# Reading an antibody interface, mutation by mutation

## The surface the antibody covers

The antibody sits on 6-carboxy-5,6,7,8-tetrahydropterin synthase from Candidatus Cloacimonadota. It covers a patch where both ends of the target chain lie close to a polar loop and the strand that follows it. Structures and binding effects here are all computed, not observed in an experiment.

Target sequence: MYKLNVTSHFSAAHKLVGYNGPCRNIHGHNWKVRIGILCKNSDEIGLTIDFGIVKAELAKIMNKLDHTMLNELEYFNKTNPTSENISKFIYKEISKTLNNDNCCVADVEVWESEKSSITYFENA

Starting design, heavy chain then light chain: VH: EVQLVESGGGLVQPGGSLRLSCAASGFTSNNYSIHWVRQAPGKGLEWVASIRPSTGSTSYADSVKGRFTISADTSKNTAYLQMNSLRAEDTAVYYCARIHKLFLLYWGQGTLVTVSS VL: DIQMTQSPSSLSASVGDRVTITCRASQSIEELLAWYQQKPGKAPKLLIYSATSLQSGVPSRFSGSRSGTDFTLTISSLQPEDFATYYCQQNLRNPLTFGQGTKVEIK

Modelled complex:
């Protein structure tokens, strides 16, 4: 088995409604995103999945988030766009297109800053 | 609600043919394969065939190659197993099953095929 | 093909007993092993996936472990509803293969 890792980024603003502190106010970040994909076999060339396909599907999701106010997206109208909720959103969306018999999205990691990240994953 | 329902089982003579159907509901993706797994009376589970509807890619157990053909109709969310040249050892309950996150999670309740003179 | 050798073929146990069922793969399958429970007249039910992960809705008395190509299903305290046949299954590649099964019976 192999675990593939692909990174991307988007720039967006958000605010945390009901939070006590500066994050209550609108502010922006350059968000870094990593997706991990578990794949159980390789083709006859020794490849598991085309990175170009993975990058293209991830880019579609990044384009929905990039240059937006996240709180105004339907996905976040009742839920704060925290790093936790952003990572969960990306996980759910990318799984719809990448999951198949051979490959499964394992986790999504989101970096609000260079020093810390939140990873969303399913399975106990 | 994900459901799989098999149909088309019955009594058939050796050398005969049957077509099994597996109707699926509650699925939103064609990226997952549909599998047939059989169980002879009082015996264990034996994998038979699979199809990935999105690509049409198929795979068969050696015991059924050349006799069984798996197919899918994505517009009906249905997979089929065409069984030709049936033998007594093909007598079994036939389950359809579907992959979720790399493992067979969803199973139908099975349909009985009896091959007997 | 990848052969799955399951043992024992049957066992008798009492309610409350710890039950252990083993499965050996003929070659490395990493964590791509599942455990199924099957009751008479019913389809198999997934208990454990990826060798050690408990499927949603399965009681915590079920657990799985791996050591190399050796896999173990453990029921920590057997309950009346656990009398069934258990199968391991490798999902690394086709043909998907099952162990021969272990029938757990009331002593």
């Amino acid at each position: 088995m192999y675990k593939l890792n692909v990174t991307s980024h988007f720039s967006a603003a958000h605010k945390l409604v009901g939070y006590n502190g500066p994050c209550r106010n609108i502010h922006g970040h350059n968000w870094k995103v990593r997706i991990g994909i578990l794949c159980k076999n390789s083709d006859e060339i020794g490849l598991t999945i085309d990175f170009g396909i993975v990058k293209a599907e991830l880019a579609k999701i990044m384009n929905k988030l990039d240059h937006t106010m996240l709180n105004e997206l339907e996905y976040f109208n009742k839920t704060n766009p925290t790093s936790e909720n952003i990572s969960k959103f990306i996980y759910k969306e990318i799984s719809k297109t990448l999951n198949n018999d051979n490959c499964c999205v394992a986790d999504v990691e989101v970096w609000e800053s260079e020093k810390s990240s939140i990873t969303y994953f399913e399975n106990a | 609600e994900v459901q799989l329902v098999e149909s088309g089982g019955g009594l058939v003579q050796p050398g005969g043919s049957l077509r099994l159907s597996c109707a699926a509901s509650g699925f939103t993706s064609n990226n997952y394969s549909i599998h047939w797994v059989r169980q002879a009376p009082g015996k264990g589970l034996e994998w038979v065939a699979s199809i990935r509807p999105s690509t049409g890619s198929t795979s068969y157990a050696d015991s059924v190659k050349g006799r069984f053909t798996i197919s899918a109709d994505t517009s009906k969310n249905t997979a089929y197993l065409q069984m030709n040249s049936l033998r007594a050892e093909d007598t079994a309950v036939y389950y359809c099953a579907r992959i979720h996150k790399l493992f067979l999670l969803y199973w139908g309740q099975g349909t009985l095929v009896t091959v007997s003179s | 093909d990848i052969q799955m050798t399951q043992s024992p073929s049957s066992l008798s146990a009492s309610v409350g007993d710890r039950v252990t069922i083993t499965c050996r793969a003929s070659q490395s399958i990493e964590e791509l092993l599942a455990w199924y429970q099957q009751k008479p007249g019913k389809a198999p039910k997934l208990l454990i996936y990826s060798a050690t992960s408990l499927q949603s809705g399965v009681p915590s008395r079920f657990s799985g472990s791996r050591s190399g190509t050796d896999f173990t299903l453990t029921i920590s305290s057997l309950q009346p509803e656990d009398f069934a046949t258990y199968y391991c299954q490798q999902n690394l590649r086709n043909p998907l293969t099952f162990g021969q099964g272990t029938k757990v019976e009331i002593k």

Residues are numbered sequentially along each chain. The target offered an acidic and amide-rich loop (Asn99, Asn100, Asp101, Asn102), a strand start at Cys103 and Cys104, the first residue Met1 beside Lys40, and a tail of Glu122, Asn123 and Ala124. The heavy chain faced mainly the loop and strand, while the light chain faced mainly Met1, Lys40 and the tail. The starting design was the first running best.

## CDR-H3, CDR-H1 and the Met1 corner

The variant with heavy-chain Ile99Glu + light-chain Glu30Asp was predicted to impair binding, so the running best stayed. Heavy-chain Ile99 in CDR-H3 had packed against target Asp101, and light-chain Glu30 in CDR-L1 had hydrogen-bonded to the backbone of target Met1. The variant's own contacts could not be modelled with confidence. One likely problem was placing negative Glu99 near negative Asp101.

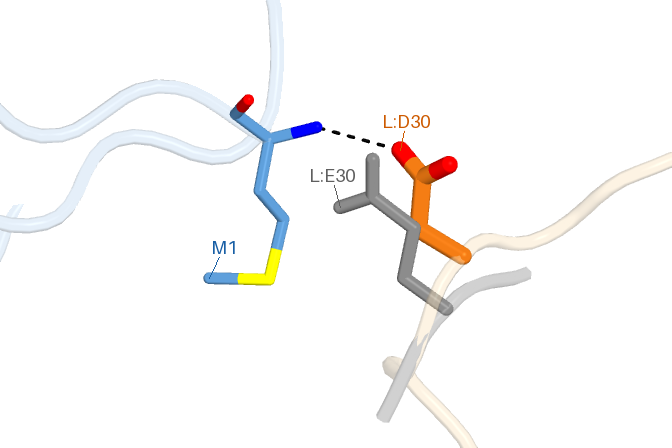
Close-up of light-chain Glu30Asp near target Met1, with the old side chain in gray, the new one in orange and the target's residues in blue. The close-ups each come from a single predicted structure, whose polar contacts are dashed; the discussion ignores those that don't recur across predictions.

Light-chain Glu30Trp + Leu32Phe, both in CDR-L1, was predicted to be harmful and was not carried forward. Before the change, Glu30 bonded to the Met1 backbone and Leu32 packed on target Met1 and Lys40. No reliable contacts were available afterwards. Trp30 may have been a poor exchange for a charged, hydrogen-bonding side chain, but the pair was tested together.

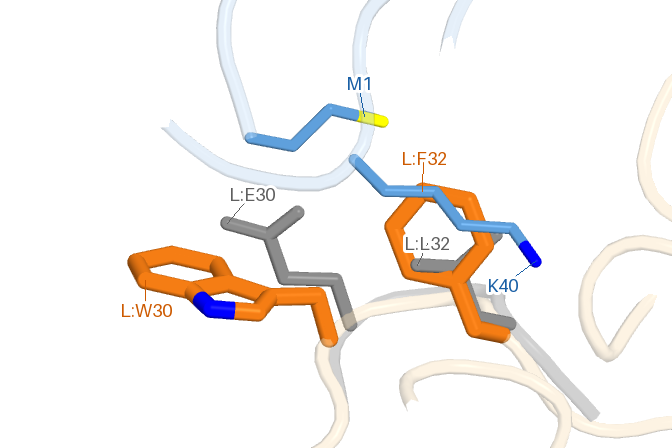
Close-up of light-chain Leu32Phe and Glu30Trp near target Met1 and Lys40.

With heavy-chain Asn31Gln + light-chain Glu30Tyr, predicted affinity decreased, and the running best was kept. Heavy-chain Asn31 in CDR-H1 had packed on target Asn100, while light-chain Glu30 held the Met1 backbone. The new arrangement was too uncertain to read. Losing the charge at light-chain position 30 is a possible cause, though the longer Gln31 could equally have contributed.

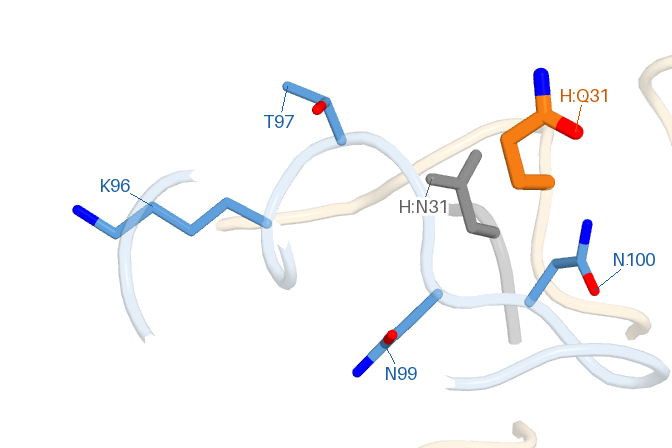
Close-up of heavy-chain Asn31Gln near target Lys96, Thr97, Asn99 and Asn100.

## CDR-H3 over the cysteine strand

Heavy-chain Leu102Phe + light-chain Gln55Arg was predicted to improve binding, and this variant became the running best. Leu102 in CDR-H3 had packed on target Asn102, Cys103 and Cys104; Phe102 kept those neighbors and added Met1, Leu38, Lys40 and Asp101. In CDR-L2, Gln55 had no steady contact with the target, and Arg55 made only a slight one with Ala124. The larger aromatic surface is one plausible source of the gain, but this variant alone could not separate it from the new positive charge.

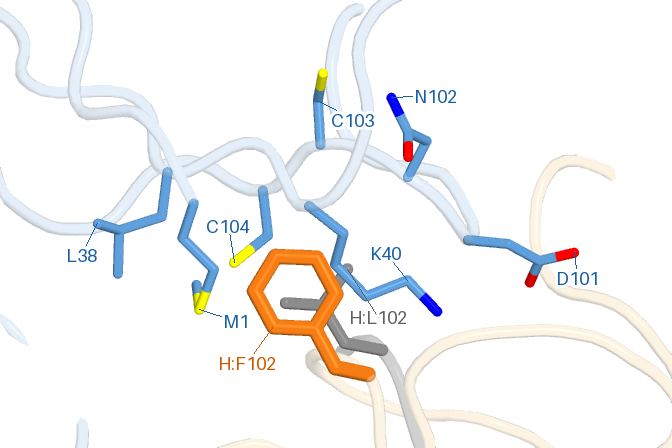
Close-up of heavy-chain Leu102Phe near target Met1, Leu38, Lys40, Asp101, Asn102, Cys103 and Cys104.

## CDR-H1 beside the polar loop

Heavy-chain Tyr32His + Ser33Arg, joined by light-chain Leu32Val, was predicted to be harmful, leaving the running best unchanged. Heavy-chain Tyr32 had packed on target Asn99 and Asn100 and hydrogen-bonded to Asn99. Ser33 had bonded to Asp101 through its backbone and through a further hydrogen bond, and light-chain Leu32 had packed on Met1 and Lys40. The replacement contacts were not resolved confidently. Arg33 had a charge suited to Asp101, so its much greater size may have been the difficulty.

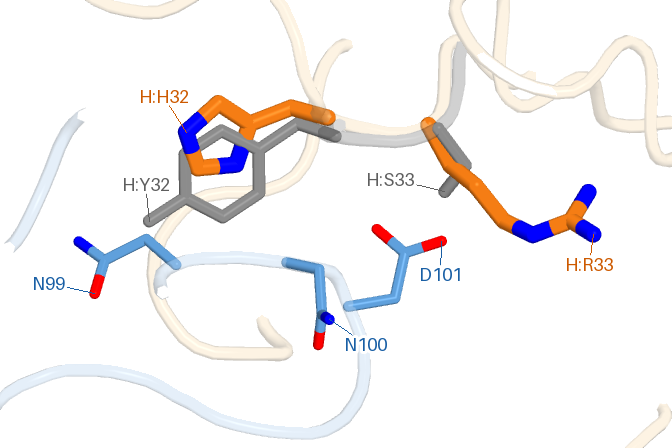
Close-up of heavy-chain Tyr32His and Ser33Arg near target Asn99, Asn100 and Asp101, with the variant laid onto the earlier design's pose.

## Light-chain loops around Lys40 and the tail

Light-chain Leu32Phe on its own was predicted to be harmless: it ranked level with the running best, which stayed in place. Phe32 packed on the same target residues as Leu32, Met1 and Lys40. Nearby, the backbone hydrogen bond from light-chain Leu92 to target Asn41 disappeared. Both side chains are nonpolar, which probably explains why the swap was tolerated.

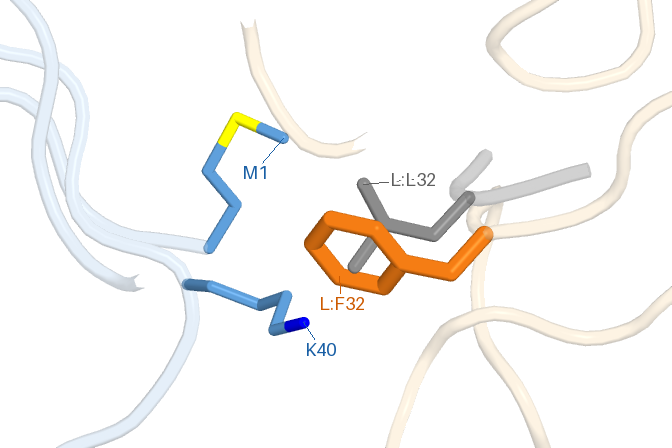
Close-up of light-chain Leu32Phe near target Met1 and Lys40.

Light-chain Leu92His in CDR-L3 left predicted affinity essentially unchanged, and the running best was retained. Leu92 had reached target Asn41 through a backbone hydrogen bond. His92 lost that bond and made only light contact with Lys40 and Asn41. The bond therefore seems to have mattered little to the prediction.

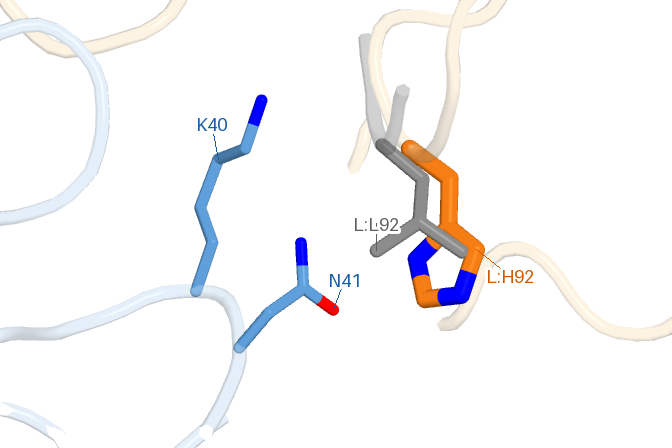
Close-up of light-chain Leu92His near target Lys40 and Asn41.

Light-chain Glu30Asn + Ser56Pro was also predicted to be neutral overall, so neither mutation was adopted. Asn30 touched Met1 only weakly, without the former hydrogen bond to its backbone. In CDR-L2, Ser56 had bonded to the Ala124 backbone through both its own backbone and its side chain, and Pro56 kept just a faint contact. Elsewhere, heavy-chain Arg52 lost its salt bridge with target Asp101, while heavy-chain Lys101 packed on Ala124 and light-chain Arg55 bonded to that residue's backbone. These gains may have offset the losses.

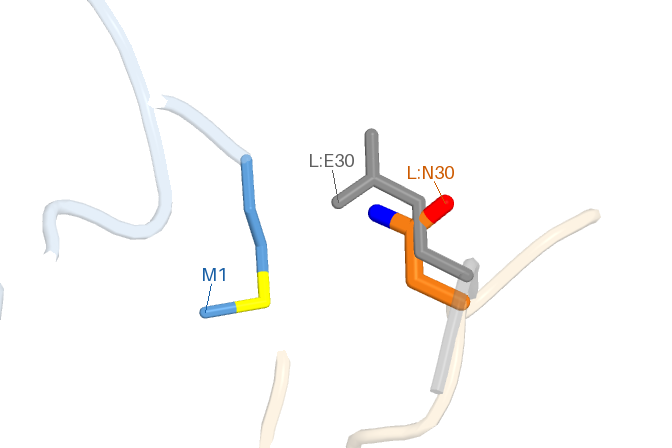
Close-up of light-chain Glu30Asn near target Met1.

Heavy-chain Ile99Met + light-chain Glu30Asp was predicted to be harmless, with no change of running best. Met99 packed on target Asp101, where Ile99 had made only marginal contact. Asp30 kept the hydrogen bond to the Met1 backbone but lost the packing. Since Asp30 was tolerated here, the earlier loss with the same mutation more likely came from Glu99, although the two backgrounds differed.

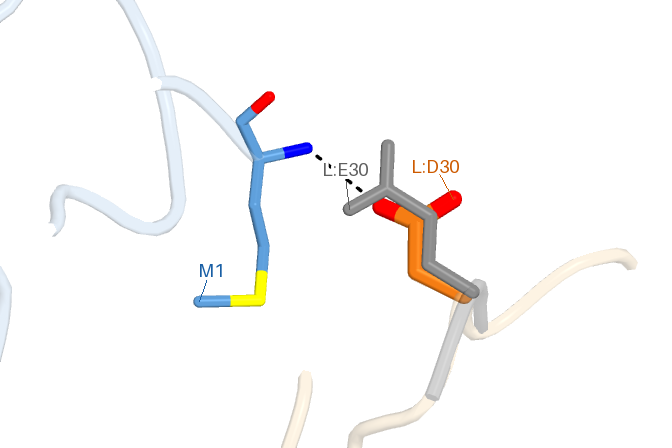
Close-up of light-chain Glu30Asp near target Met1.

## CDR-H3 and CDR-H1 along the loop and strand

Heavy-chain Phe102Ser was predicted to be strongly harmful, and the running best held. Phe102 had packed across Met1, Leu38, Lys40, Asp101, Asn102, Cys103 and Cys104. No trustworthy set of contacts replaced these. Ser is small and polar, so it probably could not supply the nonpolar surface this spot had used.

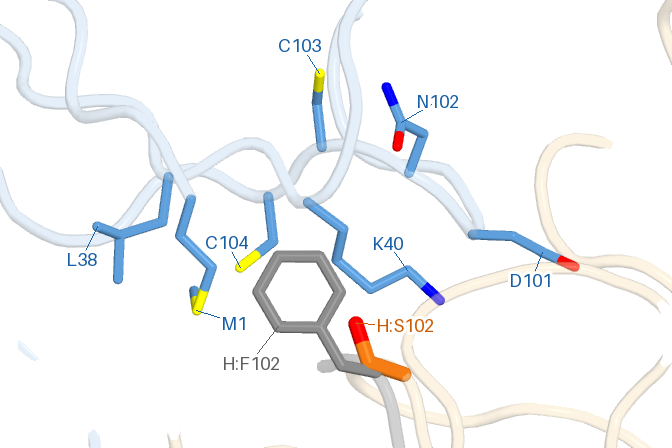
Close-up of heavy-chain Phe102Ser near target Met1, Leu38, Lys40, Asp101, Asn102, Cys103 and Cys104.

Heavy-chain Asn31Thr + Ser33Thr, together with light-chain Leu32Phe, was predicted to impair binding and was set aside. Asn31 had packed on target Asn100, and Ser33 had held Asp101 by hydrogen bonds. The model gave no dependable view of the new contacts. Phe32 had been neutral alone, so suspicion falls on the heavy-chain pair, perhaps because Thr33 is bulkier than Ser33.

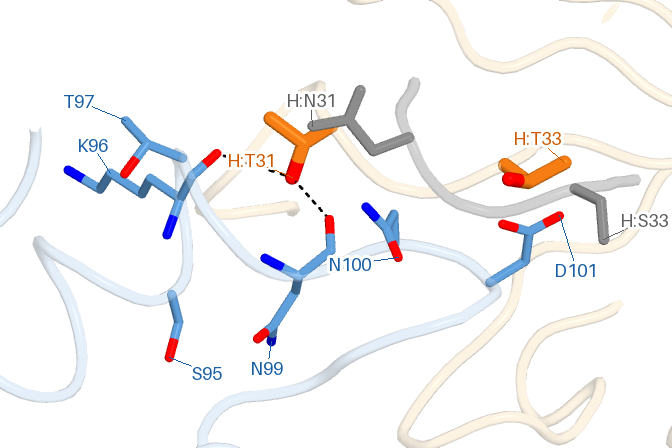
Close-up of heavy-chain Asn31Thr and Ser33Thr near target Ser95, Lys96, Thr97, Asn99, Asn100 and Asp101.

Heavy-chain Phe102Leu, which restored the original residue, was predicted to be helpful and became the running best. Leu102 packed only on Asn102, Cys103 and Cys104, and light-chain Leu92 lost its backbone bond to Asn41. In return, heavy-chain Lys101 packed on Glu122, Asn123 and Ala124. The smaller Leu may have left Lys101 freer to engage the acidic tail. This design differed from the start only by light-chain Gln55Arg, so the rankings credit Arg55 with a benefit of its own.

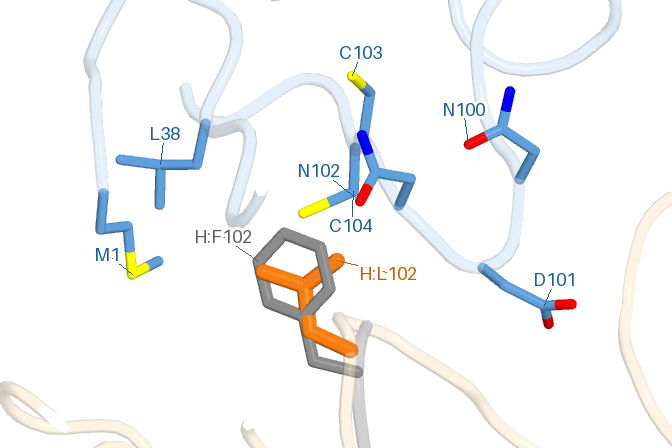
Close-up of heavy-chain Phe102Leu near target Met1, Leu38, Asn100, Asp101, Asn102, Cys103 and Cys104.

## The light-chain framework and its neighbors

Light-chain Tyr49Leu reduced predicted affinity, and the running best remained. Framework residue Tyr49 had packed on target Ala124 and hydrogen-bonded to its backbone; Leu49 could only pack. Heavy-chain Lys101 also lost its hydrogen bond to Tyr91 and its packing on Glu122 and Asn123, gaining a bond to the Asn123 backbone. The lost polar contacts are a reasonable explanation.

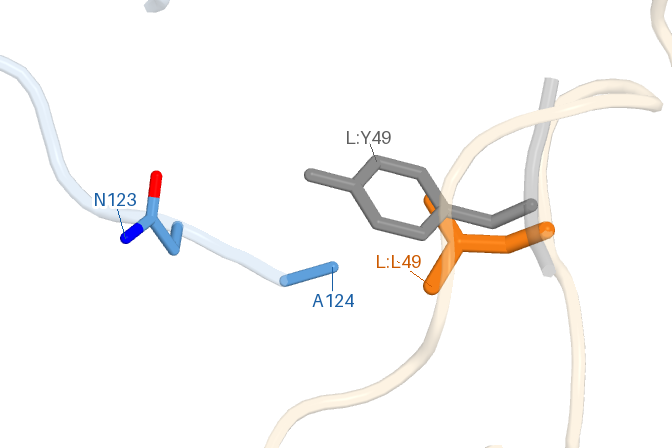
Close-up of light-chain Tyr49Leu near target Asn123 and Ala124.

Heavy-chain Arg52Lys + light-chain Glu30Met + light-chain Leu32Glu was predicted to be severely harmful, so nothing was carried forward. Arg52 in CDR-H2 had packed on and formed a salt bridge with target Asp101, Glu30 had bonded to the Met1 backbone, and Leu32 had packed on Met1 and Lys40. The resulting contacts were unclear. Charged Glu32 was probably a poor substitute for nonpolar Leu beside Met1, but the three effects cannot be separated.

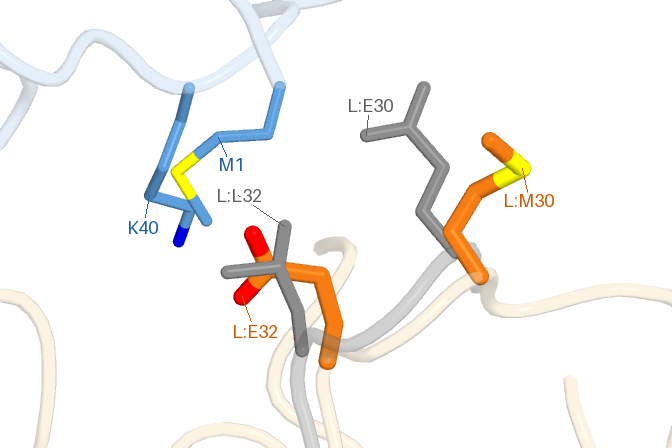
Close-up of light-chain Leu32Glu and Glu30Met near target Met1 and Lys40.

Light-chain Asn91Leu in CDR-L3 was predicted to be harmful, and the running best was unaltered. Leu91 kept the backbone hydrogen bond to target Lys40, and heavy-chain Asn31 even gained a backbone bond to Asp101. The contacts do not explain the loss.

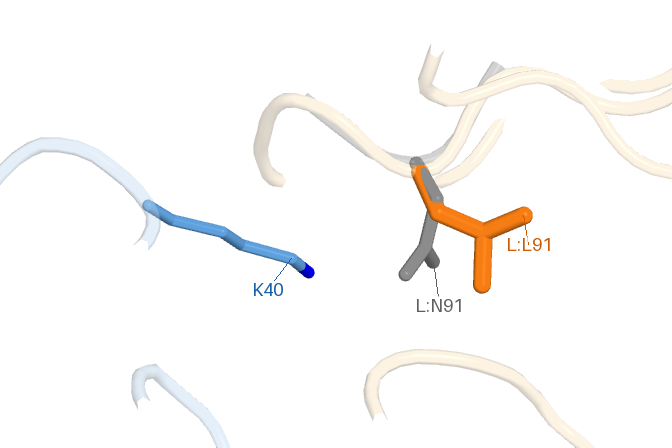
Close-up of light-chain Asn91Leu near target Lys40.

Heavy-chain Tyr32Glu + light-chain Glu30Lys + light-chain Tyr49Leu was predicted to improve binding, and it became the running best. Heavy-chain Glu32 still packed on target Asn99 and Asn100. Light-chain Lys30 exchanged the Met1 backbone bond for one to the Lys40 backbone, while Leu49 retained only packing on Ala124, and Ser56 lost its side-chain bond there. Because Leu49 had been harmful alone, Glu32, Lys30 or both probably compensated; the contacts do not show which.

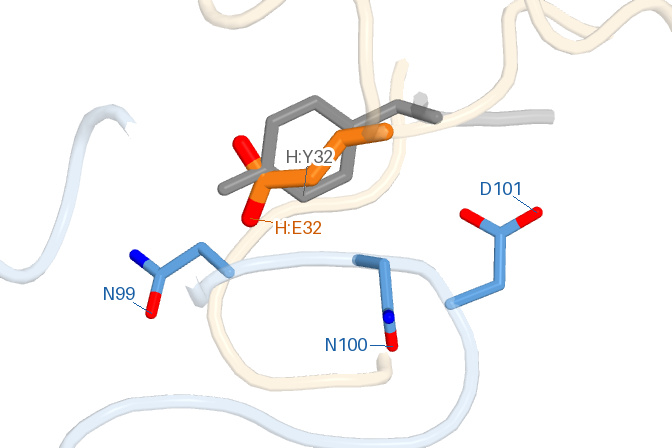
Close-up of heavy-chain Tyr32Glu near target Asn99, Asn100 and Asp101.

## The assembled interface

That variant was the overall best, with predicted affinity far above the starting design. It carried heavy-chain Tyr32Glu and light-chain Glu30Lys, Tyr49Leu and Gln55Arg. Confidence in its modelled interface was moderate.

Best design, heavy chain then light chain: VH: EVQLVESGGGLVQPGGSLRLSCAASGFTSNNESIHWVRQAPGKGLEWVASIRPSTGSTSYADSVKGRFTISADTSKNTAYLQMNSLRAEDTAVYYCARIHKLFLLYWGQGTLVTVSS VL: DIQMTQSPSSLSASVGDRVTITCRASQSIKELLAWYQQKPGKAPKLLILSATSLRSGVPSRFSGSRSGTDFTLTISSLQPEDFATYYCQQNLRNPLTFGQGTKVEIK

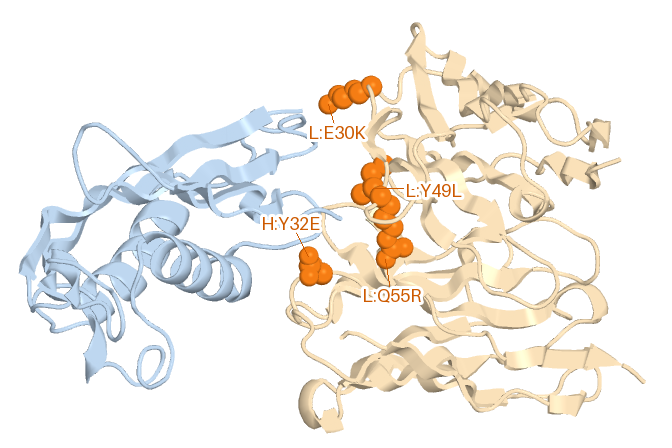
The whole final complex, with the target in pale blue, the binder in pale orange and the side chains that differ from the start as orange spheres.

## What this target wants from a binder

At the strand, the predictions favored a nonpolar side chain at heavy-chain position 102: Leu over Phe, with Ser far behind. Beside it, Lys101 suited the tail, where it met Glu122.

Around target Asp101, the predictions favored keeping heavy-chain Ser33 and Arg52. Larger residues at 33 appeared only in losing combinations, and Lys52 was tested only in one. At heavy-chain 99, Ile and Met were acceptable, while Glu was suspect because it brought a like charge. Heavy-chain Asn31 was best left alone, though its replacements were never tested singly. Glu32 belonged to a winning combination, so its own value remains unproven.

Near Met1 and Lys40, light-chain position 32 favored nonpolar Leu or Phe, and Glu is best avoided with some caution. Position 30 appeared to favor polar or charged residues: Asp and Asn were tolerated in some pairings, and Lys appeared in the best design. Trp, Tyr and Met occurred only in losing combinations. Asn91 was worth keeping, whereas Leu92 could change.

At the tail, Arg55 was predicted to help. Tyr49 was better than Leu when tested alone, so restoring it in the best design is a sensible idea that remains untested.